# Substitutions in an antibody Fv modelled against GraR

The target is the response regulator protein GraR from *Malaciobacter molluscorum*, possibly a single domain of it.

Target sequence: MLEVNGLFLYLNQNIAEYKENTIELSKKEFQLLYSLLKSADKIVSRETLLEVLWSDVDFVDDNTLSVNMTRVRKRLEDLGISEVIETKRGQGYKIAVRW

Starting Fv, numbered sequentially along each chain: VH: QVQLVQSGAEVKKPGSSVKVSCKASGGSLGFGALSWVRQAPGQGLEWMGWILTVLGNTNYAQKFQGRVIITADESSNTAYMELNSLKSEDTAVYYCAKRTYDFSEDDGKDTVGFAEIWGQGTMVTVSS VL: DIVLTQTPLSLPVSLGDQASISCRSSQSLLSSNGNNYLHWYLQKPGQSPKLLIYKASNRVSGVPDRFSGSGSGTDFTLKISRVEAEDLGVYFCSQFVSKGRMTFGAGTKLELK

Predicted structure:
Amino acid sequence: MLEVNGLFLYLNQNIAEYKENTIELSKKEFQLLYSLLKSADKIVSRETLLEVLWSDVDFVDDNTLSVNMTRVRKRLEDLGISEVIETKRGQGYKIAVRW
Amino acid sequence: QVQLVQSGAEVKKPGSSVKVSCKASGGSLGFGALSWVRQAPGQGLEWMGWILTVLGNTNYAQKFQGRVIITADESSNTAYMELNSLKSEDTAVYYCAKRTYDFSEDDGKDTVGFAEIWGQGTMVTVSS
Amino acid sequence: DIVLTQTPLSLPVSLGDQASISCRSSQSLLSSNGNNYLHWYLQKPGQSPKLLIYKASNRVSGVPDRFSGSGSGTDFTLKISRVEAEDLGVYFCSQFVSKGRMTFGAGTKLELK
Repeated sequence: MLEVNGLFLYLNQNIAEYKENTIELSKKEFQLLYSLLKSADKIVSRETLLEVLWSDVDFVDDNTLSVNMTRVRKRLEDLGISEVIETKRGQGYKIAVRW
Repeated sequence: QVQLVQSGAEVKKPGSSVKVSCKASGGSLGFGALSWVRQAPGQGLEWMGWILTVLGNTNYAQKFQGRVIITADESSNTAYMELNSLKSEDTAVYYCAKRTYDFSEDDGKDTVGFAEIWGQGTMVTVSS
Repeated sequence: DIVLTQTPLSLPVSLGDQASISCRSSQSLLSSNGNNYLHWYLQKPGQSPKLLIYKASNRVSGVPDRFSGSGSGTDFTLKISRVEAEDLGVYFCSQFVSKGRMTFGAGTKLELK
């Protein structure tokens, strides 16, 4: 289990919890969110995030990453956490701990 | 500066197994994939597989599926490659390799380049 | 798997020559964001491979300006404008994009005539 400022991720269950709310994430969504939170407030490279997705899909490209990052943002909004994932153009993504 | 330091050379008999270690020093293994690549004498590079060192997921080249086991131990900062049912054709230098990025935490300043770190290699000789 | 075909396999040169090495991919390496995921390595005798060029044209920090990478999609070229003794060795292209499977070209040996 990973915890950052009251946001909990349950590795074997693909569940995120914030305050009294829980949601189930897809495997790709969970892996991306977990990777960002493990390196909270630091940039995670585009290449690293693509590698994270390779474990679970037949085909991965930059479009696959962008689509799933949009879904991760939506899942955080469902938990009441908005505007925390920053796109760092030419580098990757960062989750800023401001919830 | 993270370095990957591999275990020493091994001499093995056909049919046995070898387990090569790859330890990160000067930092952690970090996120992302760590790959194992081998090179038979006088030959090119052959990718064997990778592991996501934090998540534990693996992907193996089809040629090695069923014979290779790649693991990682976050607490010891070490990845391992085990190759079973060794044949003389498995005589090679075995490398671990990992990509890294080093970014400024304050504003993402572009003071860091794309880098890739290779271990020094481990010679595995399979002979009767 | 993506097949990378390097030409030539052996490239004899004199010091000071320009050298050019080709790598052709069986599938496009151009991503939807405009990156070409083709990389170049140099392996000197008795050493591990070292990354020289990443994403087709970007030099790793510390790599001399005489190295340049170009190309897009399926066709890529590494050029050395003036070969020095330290540049001798085997050059490999590689890719690491589709389905998480890394592949290498067969290598090009840059050697003295």

All structures and binding effects described here are computed, and none has been measured.

## Glutamine in place of H:Leu55

The first trial puts glutamine in place of H:Leu55 (H: and L: mark the binder's heavy and light chains, and target residues carry no prefix). This CDR-H2 leucine rests against Gln31 and Tyr34 on a target helix.

The predicted effect is strongly negative, so the starting design remains the baseline. No reliable pose emerges. A polar amide is probably a poor cover for the tyrosine ring.

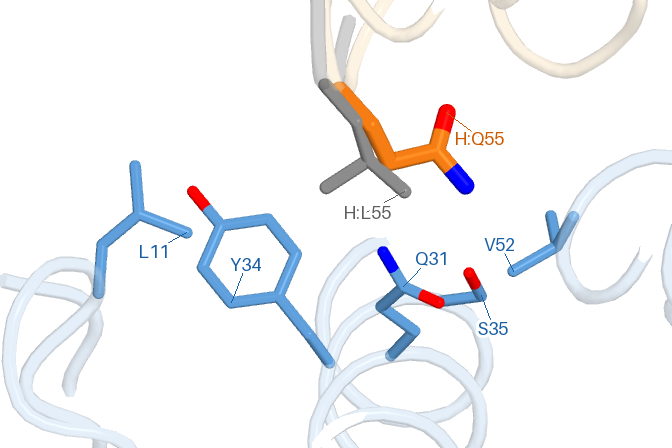
Glutamine in place of H:Leu55 near Gln31 and Tyr34, with the old side chain gray, the new one orange and target residues blue. Throughout, dashed lines are the polar contacts of just the one model drawn; only those that persist from model to model count as bonds in the text.

## Tyrosine in place of L:Gly100

In CDR-L3, tyrosine is tried in place of L:Gly100, which only grazes Trp54 in a target loop.

The variant comes out behind in the prediction and is dropped. Its placement is uncertain, but the loop may need glycine's flexibility or lack room for a ring.

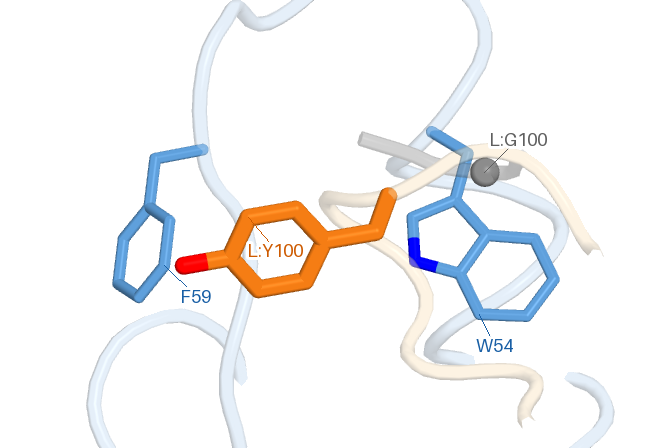
Tyrosine in place of L:Gly100, with Trp54 and Phe59.

## Arginine in place of L:Ser98

This trial introduces arginine in place of L:Ser98, a CDR-L3 residue in marginal contact with Phe59.

The substitution is predicted to be very harmful, and the baseline stands. The complex cannot be modelled with confidence. Although this target loop is acidic, a long, charged side chain may be hard to fit beside Phe59.

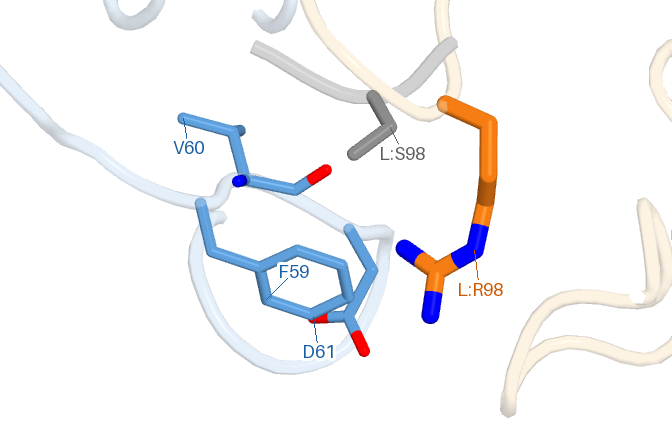
Arginine in place of L:Ser98, with Phe59, Val60 and Asp61.

## Tyrosine in place of H:Phe31

Tyrosine in place of H:Phe31 adds a hydroxyl to a CDR-H1 ring that lies against the helical residues Ser35 and Thr48.

The variant falls far behind in the prediction, and phenylalanine stays. No dependable pose is found. The site may be too enclosed to accommodate a hydroxyl or satisfy its hydrogen bonding.

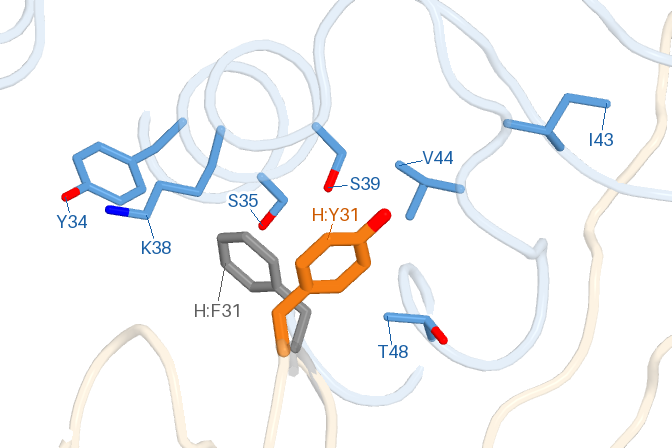
Tyrosine in place of H:Phe31, with Ser35, Lys38, Val44 and Thr48.

## Phenylalanine in place of L:Tyr37

Phenylalanine in place of L:Tyr37 removes a hydroxyl from CDR-L1. The tyrosine contacts Glu47 and hydrogen-bonds to Asp62.

Here the predicted effect is large and negative, leaving the baseline unchanged. The variant has no well-defined pose. Since the ring is preserved, the missing bond to Asp62 is the likely cause.

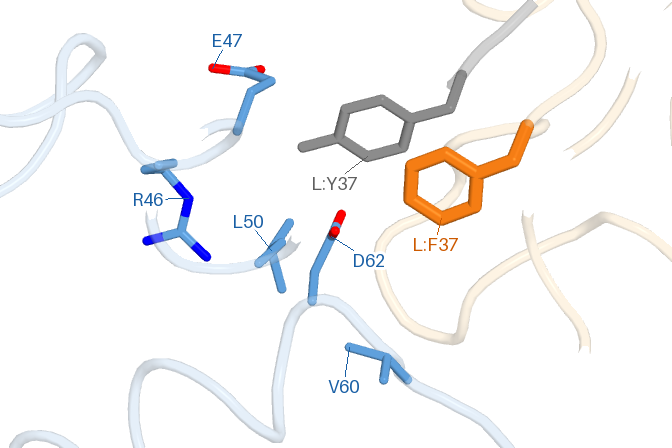
Phenylalanine in place of L:Tyr37, with Glu47, Leu50 and Asp62.

## Leucine in place of L:Phe96

The next substitution is leucine in place of L:Phe96, whose ring in CDR-L3 meets Trp54.

It is predicted to be highly harmful and is not kept. The model settles on no clear arrangement. Leucine is hydrophobic but smaller and not flat, so it probably cannot reproduce the aromatic contact.

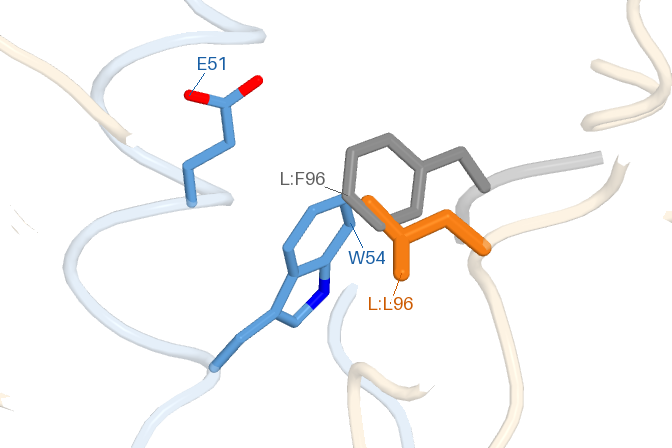
Leucine in place of L:Phe96, with Glu51 and Trp54.

## Methionine in place of H:Val54

Methionine is tested in place of H:Val54, a CDR-H2 residue that brushes Tyr34.

This variant comes out far behind in the prediction and is discarded. It yields no trustworthy pose, and the faint original contact does not explain so large a loss.

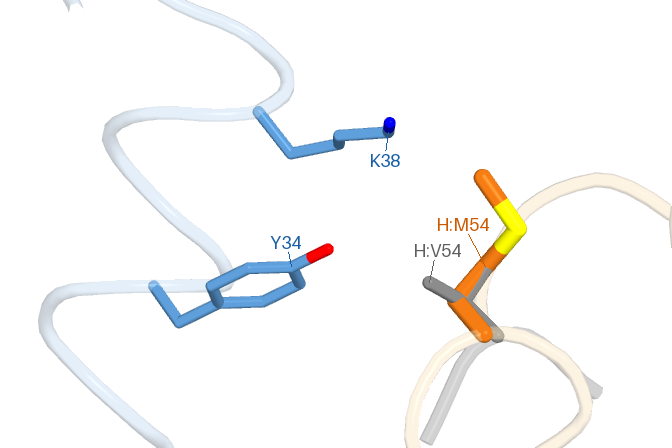
Methionine in place of H:Val54, with Tyr34 and Lys38.

## Phenylalanine in place of H:Leu55

This trial places phenylalanine in place of H:Leu55, the leucine against Gln31 and Tyr34.

The predicted effect is positive, and the variant becomes the baseline. The ring keeps both contacts and also reaches Leu11 and Val52. Elsewhere, H:Ala33 gains Trp54, H:Phe114 gains Glu47 and L:Tyr37 gains Leu50, while H:Leu52 loses Glu51. Together with the glutamine result, this suggests a largely nonpolar patch that leucine only partly fills.

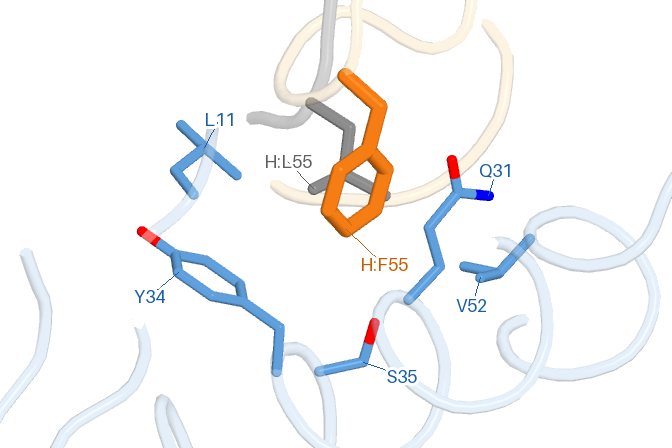
Phenylalanine in place of H:Leu55, with Leu11, Gln31, Tyr34 and Val52.

## Glycine, serine and asparagine in place of H:Asn59, H:Asp110 and H:Val112

This trial combines glycine in place of H:Asn59 in CDR-H2 with serine in place of H:Asp110 and asparagine in place of H:Val112 in CDR-H3. The original residues respectively skim Asp56, contact Ile43 and contact Gln91.

The combination comes out ahead in the prediction and is carried forward whole. H:Gly59 still skims Asp56, H:Ser110 grazes Gln91, and H:Asn112 has no steady partner, while H:Trp50 picks up Ser55. These sparse contacts do not explain the gain, and no single substitution can be credited.

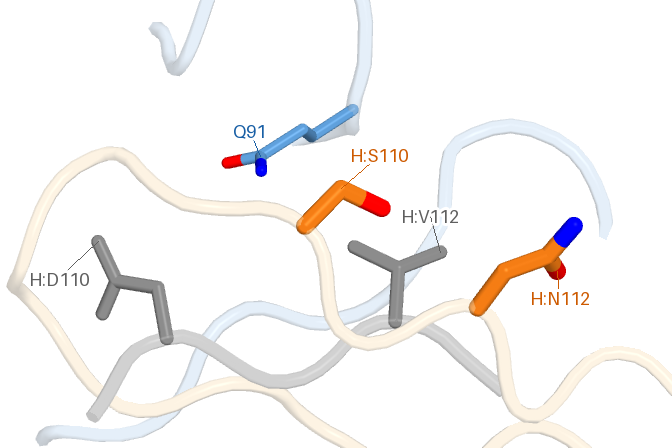
Serine in place of H:Asp110 and asparagine in place of H:Val112, with Gln91.

## Threonine in place of H:Asn112

Threonine is then tried in place of H:Asn112, which makes no persistent contact with the target.

The substitution is predicted to be harmless but brings no clear gain, so asparagine stays. Threonine also finds no steady partner, which probably explains why the two are interchangeable.

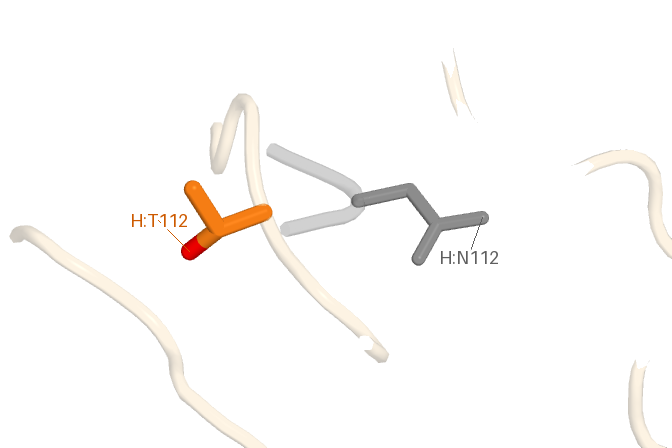
Threonine in place of H:Asn112, with no target residue close enough to draw.

## Valine in place of H:Tyr101

Valine in place of H:Tyr101 shrinks a CDR-H3 side chain that lies across Ser45, Glu47 and Thr48.

The change is predicted to be helpful and enters the baseline. Valine itself only grazes Ser45 and Thr48, and H:Phe103 loses Ile43. However, H:Asp102 now contacts Thr48, and backbone-to-backbone hydrogen bonds join H:Asp102 to Ser45 and H:Ser104 to Ile43. The smaller side chain probably lets the loop lie along this target strand and pair with it.

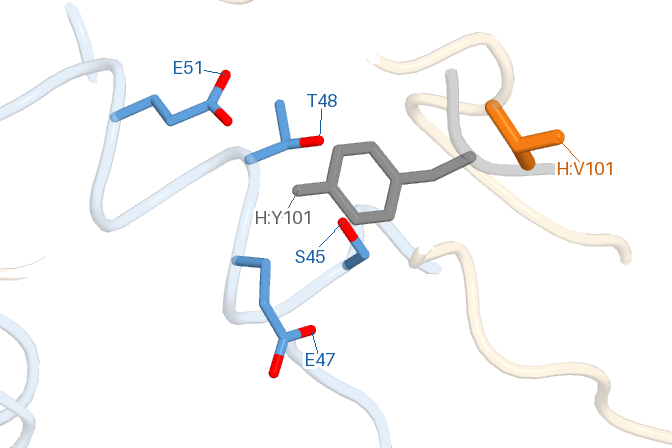
Valine in place of H:Tyr101, with Ser45, Glu47, Thr48 and Glu51.

## Tyrosine in place of H:Asp102 and H:Asp106, serine in place of L:Asn33

Tyrosine goes in place of both H:Asp102 and H:Asp106, and serine in place of L:Asn33. H:Asp102 pairs with the Ser45 backbone and touches Thr48. H:Asp106 contacts Ile43 and forms salt bridges with Lys88 and Lys94, though it sits near the like-charged Glu86. L:Asn33, in CDR-L1, hydrogen-bonds to Asp62.

The joint predicted effect is negative, and none is retained. H:Tyr102 merely brushes Ile43, H:Tyr106 has no stable contact, and L:Ser33 touches Asp62 without the hydrogen bond. The lost polar interactions probably outweigh new packing by H:Val101 and H:Phe103, but their shares cannot be separated.

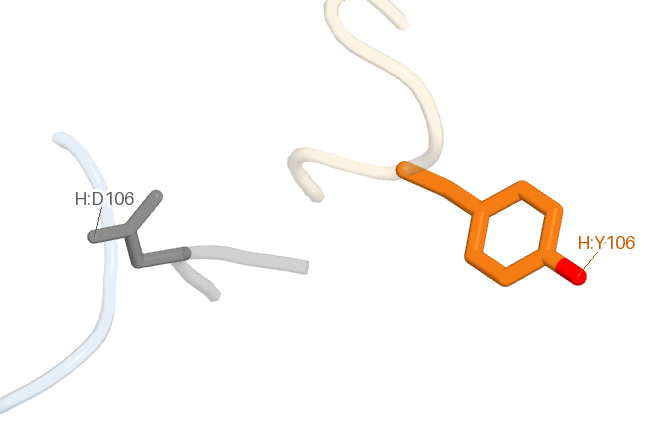
Tyrosine in place of H:Asp106, with no target residue close enough to draw.

## Tyrosine, glutamine and proline in place of H:Val101, L:Ser98 and L:Lys99

This variant has tyrosine in place of H:Val101, glutamine in place of L:Ser98 and proline in place of L:Lys99. The valine lightly touches Ser45 and Thr48. Both CDR-L3 residues now rest on Phe59, and L:Ser98 shares a backbone hydrogen bond with Val60.

The set comes out behind in the prediction, so the baseline holds. H:Tyr101 regains its earlier contacts and hydrogen-bonds to Glu51, L:Gln98 meets Trp54 and Phe59, and L:Pro99 lies against Leu50, Glu51 and Trp54. Yet the backbone bonds to Val60 and Ser45 disappear. Their loss may outweigh the added packing, although no substitution is isolated here.

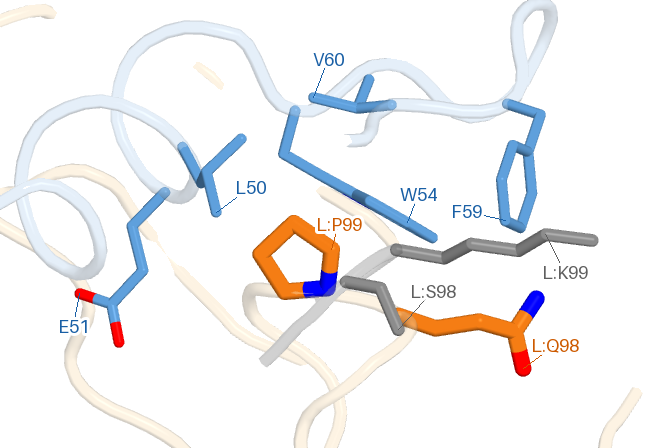
Proline in place of L:Lys99 and glutamine in place of L:Ser98, with Leu50, Glu51, Trp54, Phe59 and Val60.

## Proline in place of L:Lys99

Proline in place of L:Lys99 is next tested alone, replacing the lysine that contacts Phe59.

It is predicted to be very harmful, more so than the preceding combination, and lysine is kept. Proline again meets Leu50, Glu51 and Trp54, and its backbone hydrogen-bonds to Trp54. Meanwhile H:Ala33 loses Trp54, H:Arg99 loses Glu47 and H:Asp102 loses Thr48. The rigid residue probably reshapes CDR-L3 and unsettles the heavy chain, a cost its earlier companions may have partly offset.

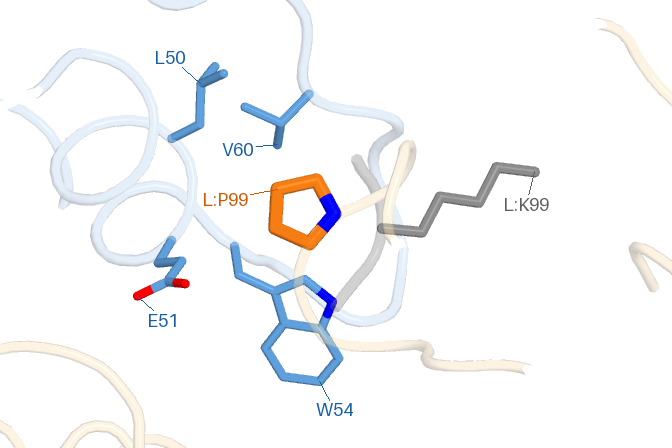
Proline in place of L:Lys99, with Leu50, Glu51, Trp54 and Val60.

## Aspartate in place of H:Phe31

Aspartate is introduced in place of H:Phe31, which in this baseline nestles among Ser35, Lys38, Val44 and Thr48.

The predicted effect is heavily negative, and the baseline is unchanged. Aspartate forms a salt bridge with Lys38 but gives up the ring's packing. H:Asn57 gains a hydrogen bond to Lys27, while H:Phe55 loses Val52 and the backbone bond to Ser45 breaks. As with tyrosine, the result suggests that this site prefers a wholly nonpolar ring.

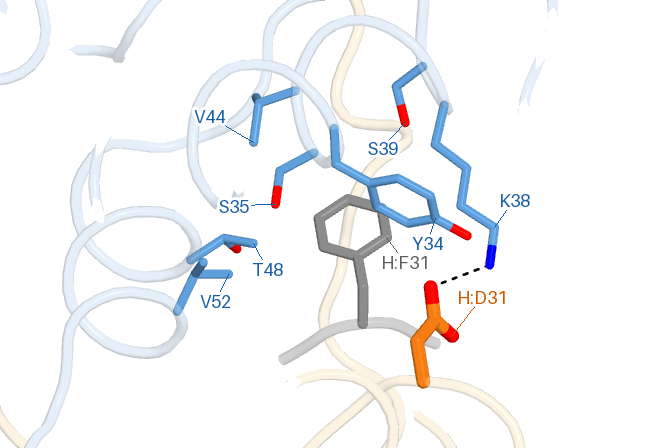
Aspartate in place of H:Phe31, with Ser35, Lys38, Val44 and Thr48.

## Glutamine in place of H:Phe55 and H:Asp102, arginine in place of L:Ser31

Here glutamine is put in place of both H:Phe55 and H:Asp102, with arginine in place of L:Ser31. The phenylalanine covers Leu11, Gln31, Tyr34 and Val52, the aspartate engages Ser45 and Thr48, and the CDR-L1 serine hydrogen-bonds to Asp62.

The variant lands far behind in the prediction and is set aside. No credible pose is obtained. Glutamine at heavy-chain position 55 could suffice to explain this, given the first trial, so little can be inferred about the other two.

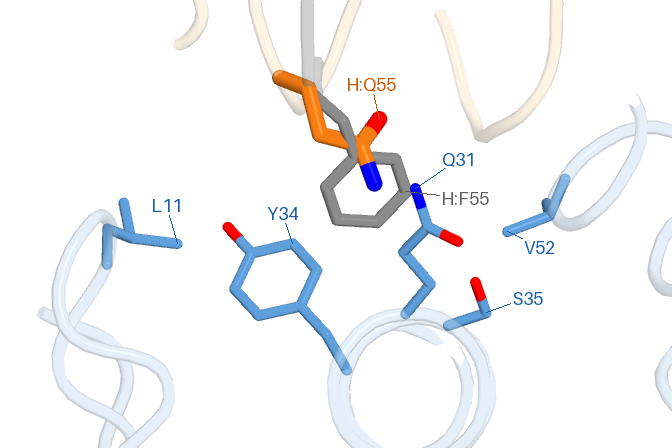
Glutamine in place of H:Phe55, with Leu11, Gln31, Tyr34 and Val52.

## Histidine in place of H:Arg99

Histidine in place of H:Arg99 alters a CDR-H3 residue that lies against Glu47 and forms a salt bridge with Glu51.

The substitution is predicted to be severely harmful, and arginine remains. The binding geometry is left unresolved. Histidine is shorter and mostly neutral, so it probably offers neither the reach nor the charge that this acidic helix favors.

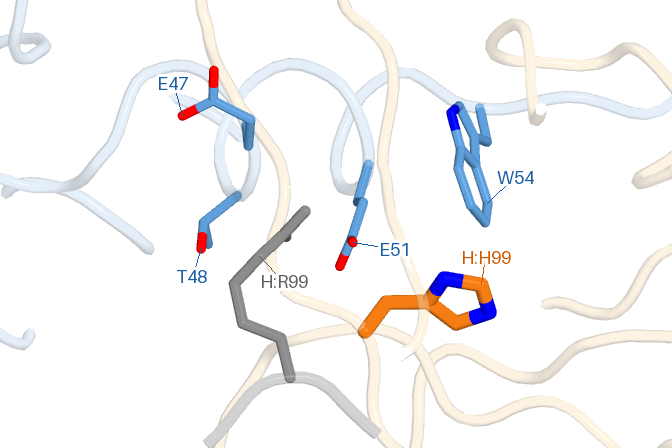
Histidine in place of H:Arg99, with Glu47 and Glu51.

## Threonine in place of H:Leu52

This trial uses threonine in place of H:Leu52, a CDR-H2 residue set against the target's Val52.

The predicted effect is sharply negative, so leucine is retained. Threonine makes only faint contact with Glu51 and Val52. H:Asn57 gains a bond to Lys27 and H:Val101 settles on Ser45, but H:Asp102 loses Ser45 and Thr48, and H:Phe103 loses Ser39. The shorter, polar side chain probably leaves a gap that lets the heavy chain shift.

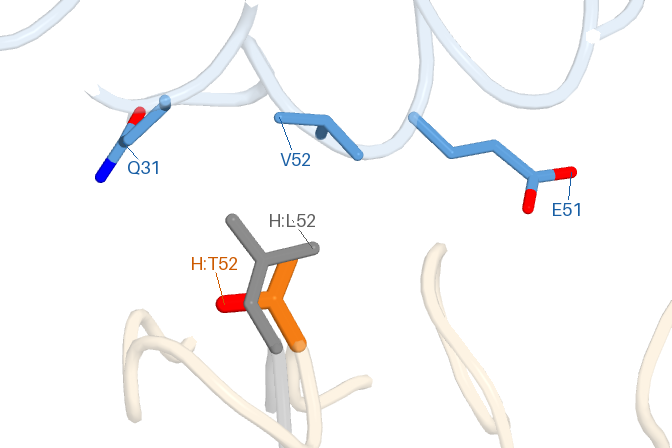
Threonine in place of H:Leu52, with Gln31, Glu51 and Val52.

## The resulting design

The best design is the baseline established by valine in place of H:Tyr101, which also carries H:Phe55, H:Gly59, H:Ser110 and H:Asn112. It comes out far ahead of the starting Fv in the prediction, with a moderately confident interface.

Final sequence: VH: QVQLVQSGAEVKKPGSSVKVSCKASGGSLGFGALSWVRQAPGQGLEWMGWILTVFGNTGYAQKFQGRVIITADESSNTAYMELNSLKSEDTAVYYCAKRTVDFSEDDGKSTNGFAEIWGQGTMVTVSS VL: DIVLTQTPLSLPVSLGDQASISCRSSQSLLSSNGNNYLHWYLQKPGQSPKLLIYKASNRVSGVPDRFSGSGSGTDFTLKISRVEAEDLGVYFCSQFVSKGRMTFGAGTKLELK

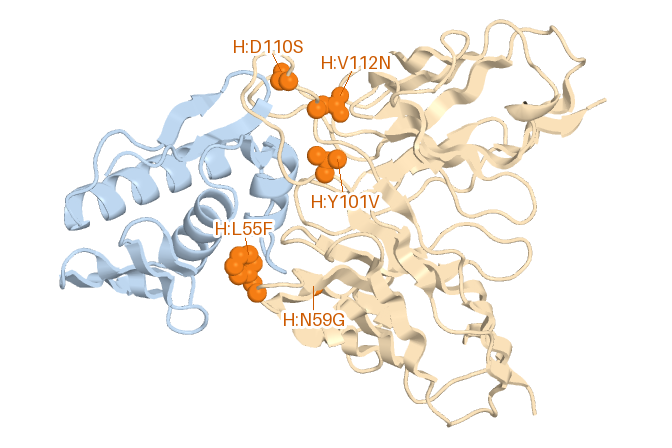
The whole final complex, with the target pale blue, the binder pale orange and side chains that differ from the start shown as orange spheres.

## What the predictions favor against GraR

The predictions favor nonpolar side chains on the target's helices: phenylalanine at H:55 over Leu11, Gln31, Tyr34 and Val52, phenylalanine at H:31 between Ser35 and Thr48, and leucine at H:52 against Val52. Polar replacements fare poorly at all three. At L:96, which starts against Trp54, phenylalanine is preferred to leucine.

The acidic residues appear to need well-placed partners, notably H:Arg99 for Glu51 and the L:Tyr37 hydroxyl for Asp62. The model also pairs L:Ser31 and L:Asn33 with Asp62, L:Lys55 with Glu47, H:Glu105 with Lys42, and H:Asp106 with Lys88 and Lys94, although none of these is tested alone.

Valine is favored over tyrosine at H:101, apparently because it lets CDR-H3 pair with the backbone of Ile43 and Ser45, while H:112 accepts asparagine or threonine. The predictions argue against arginine at L:98, proline at L:99, tyrosine at L:100 and methionine at H:54, and against gaining local contacts at the expense of the backbone pairing.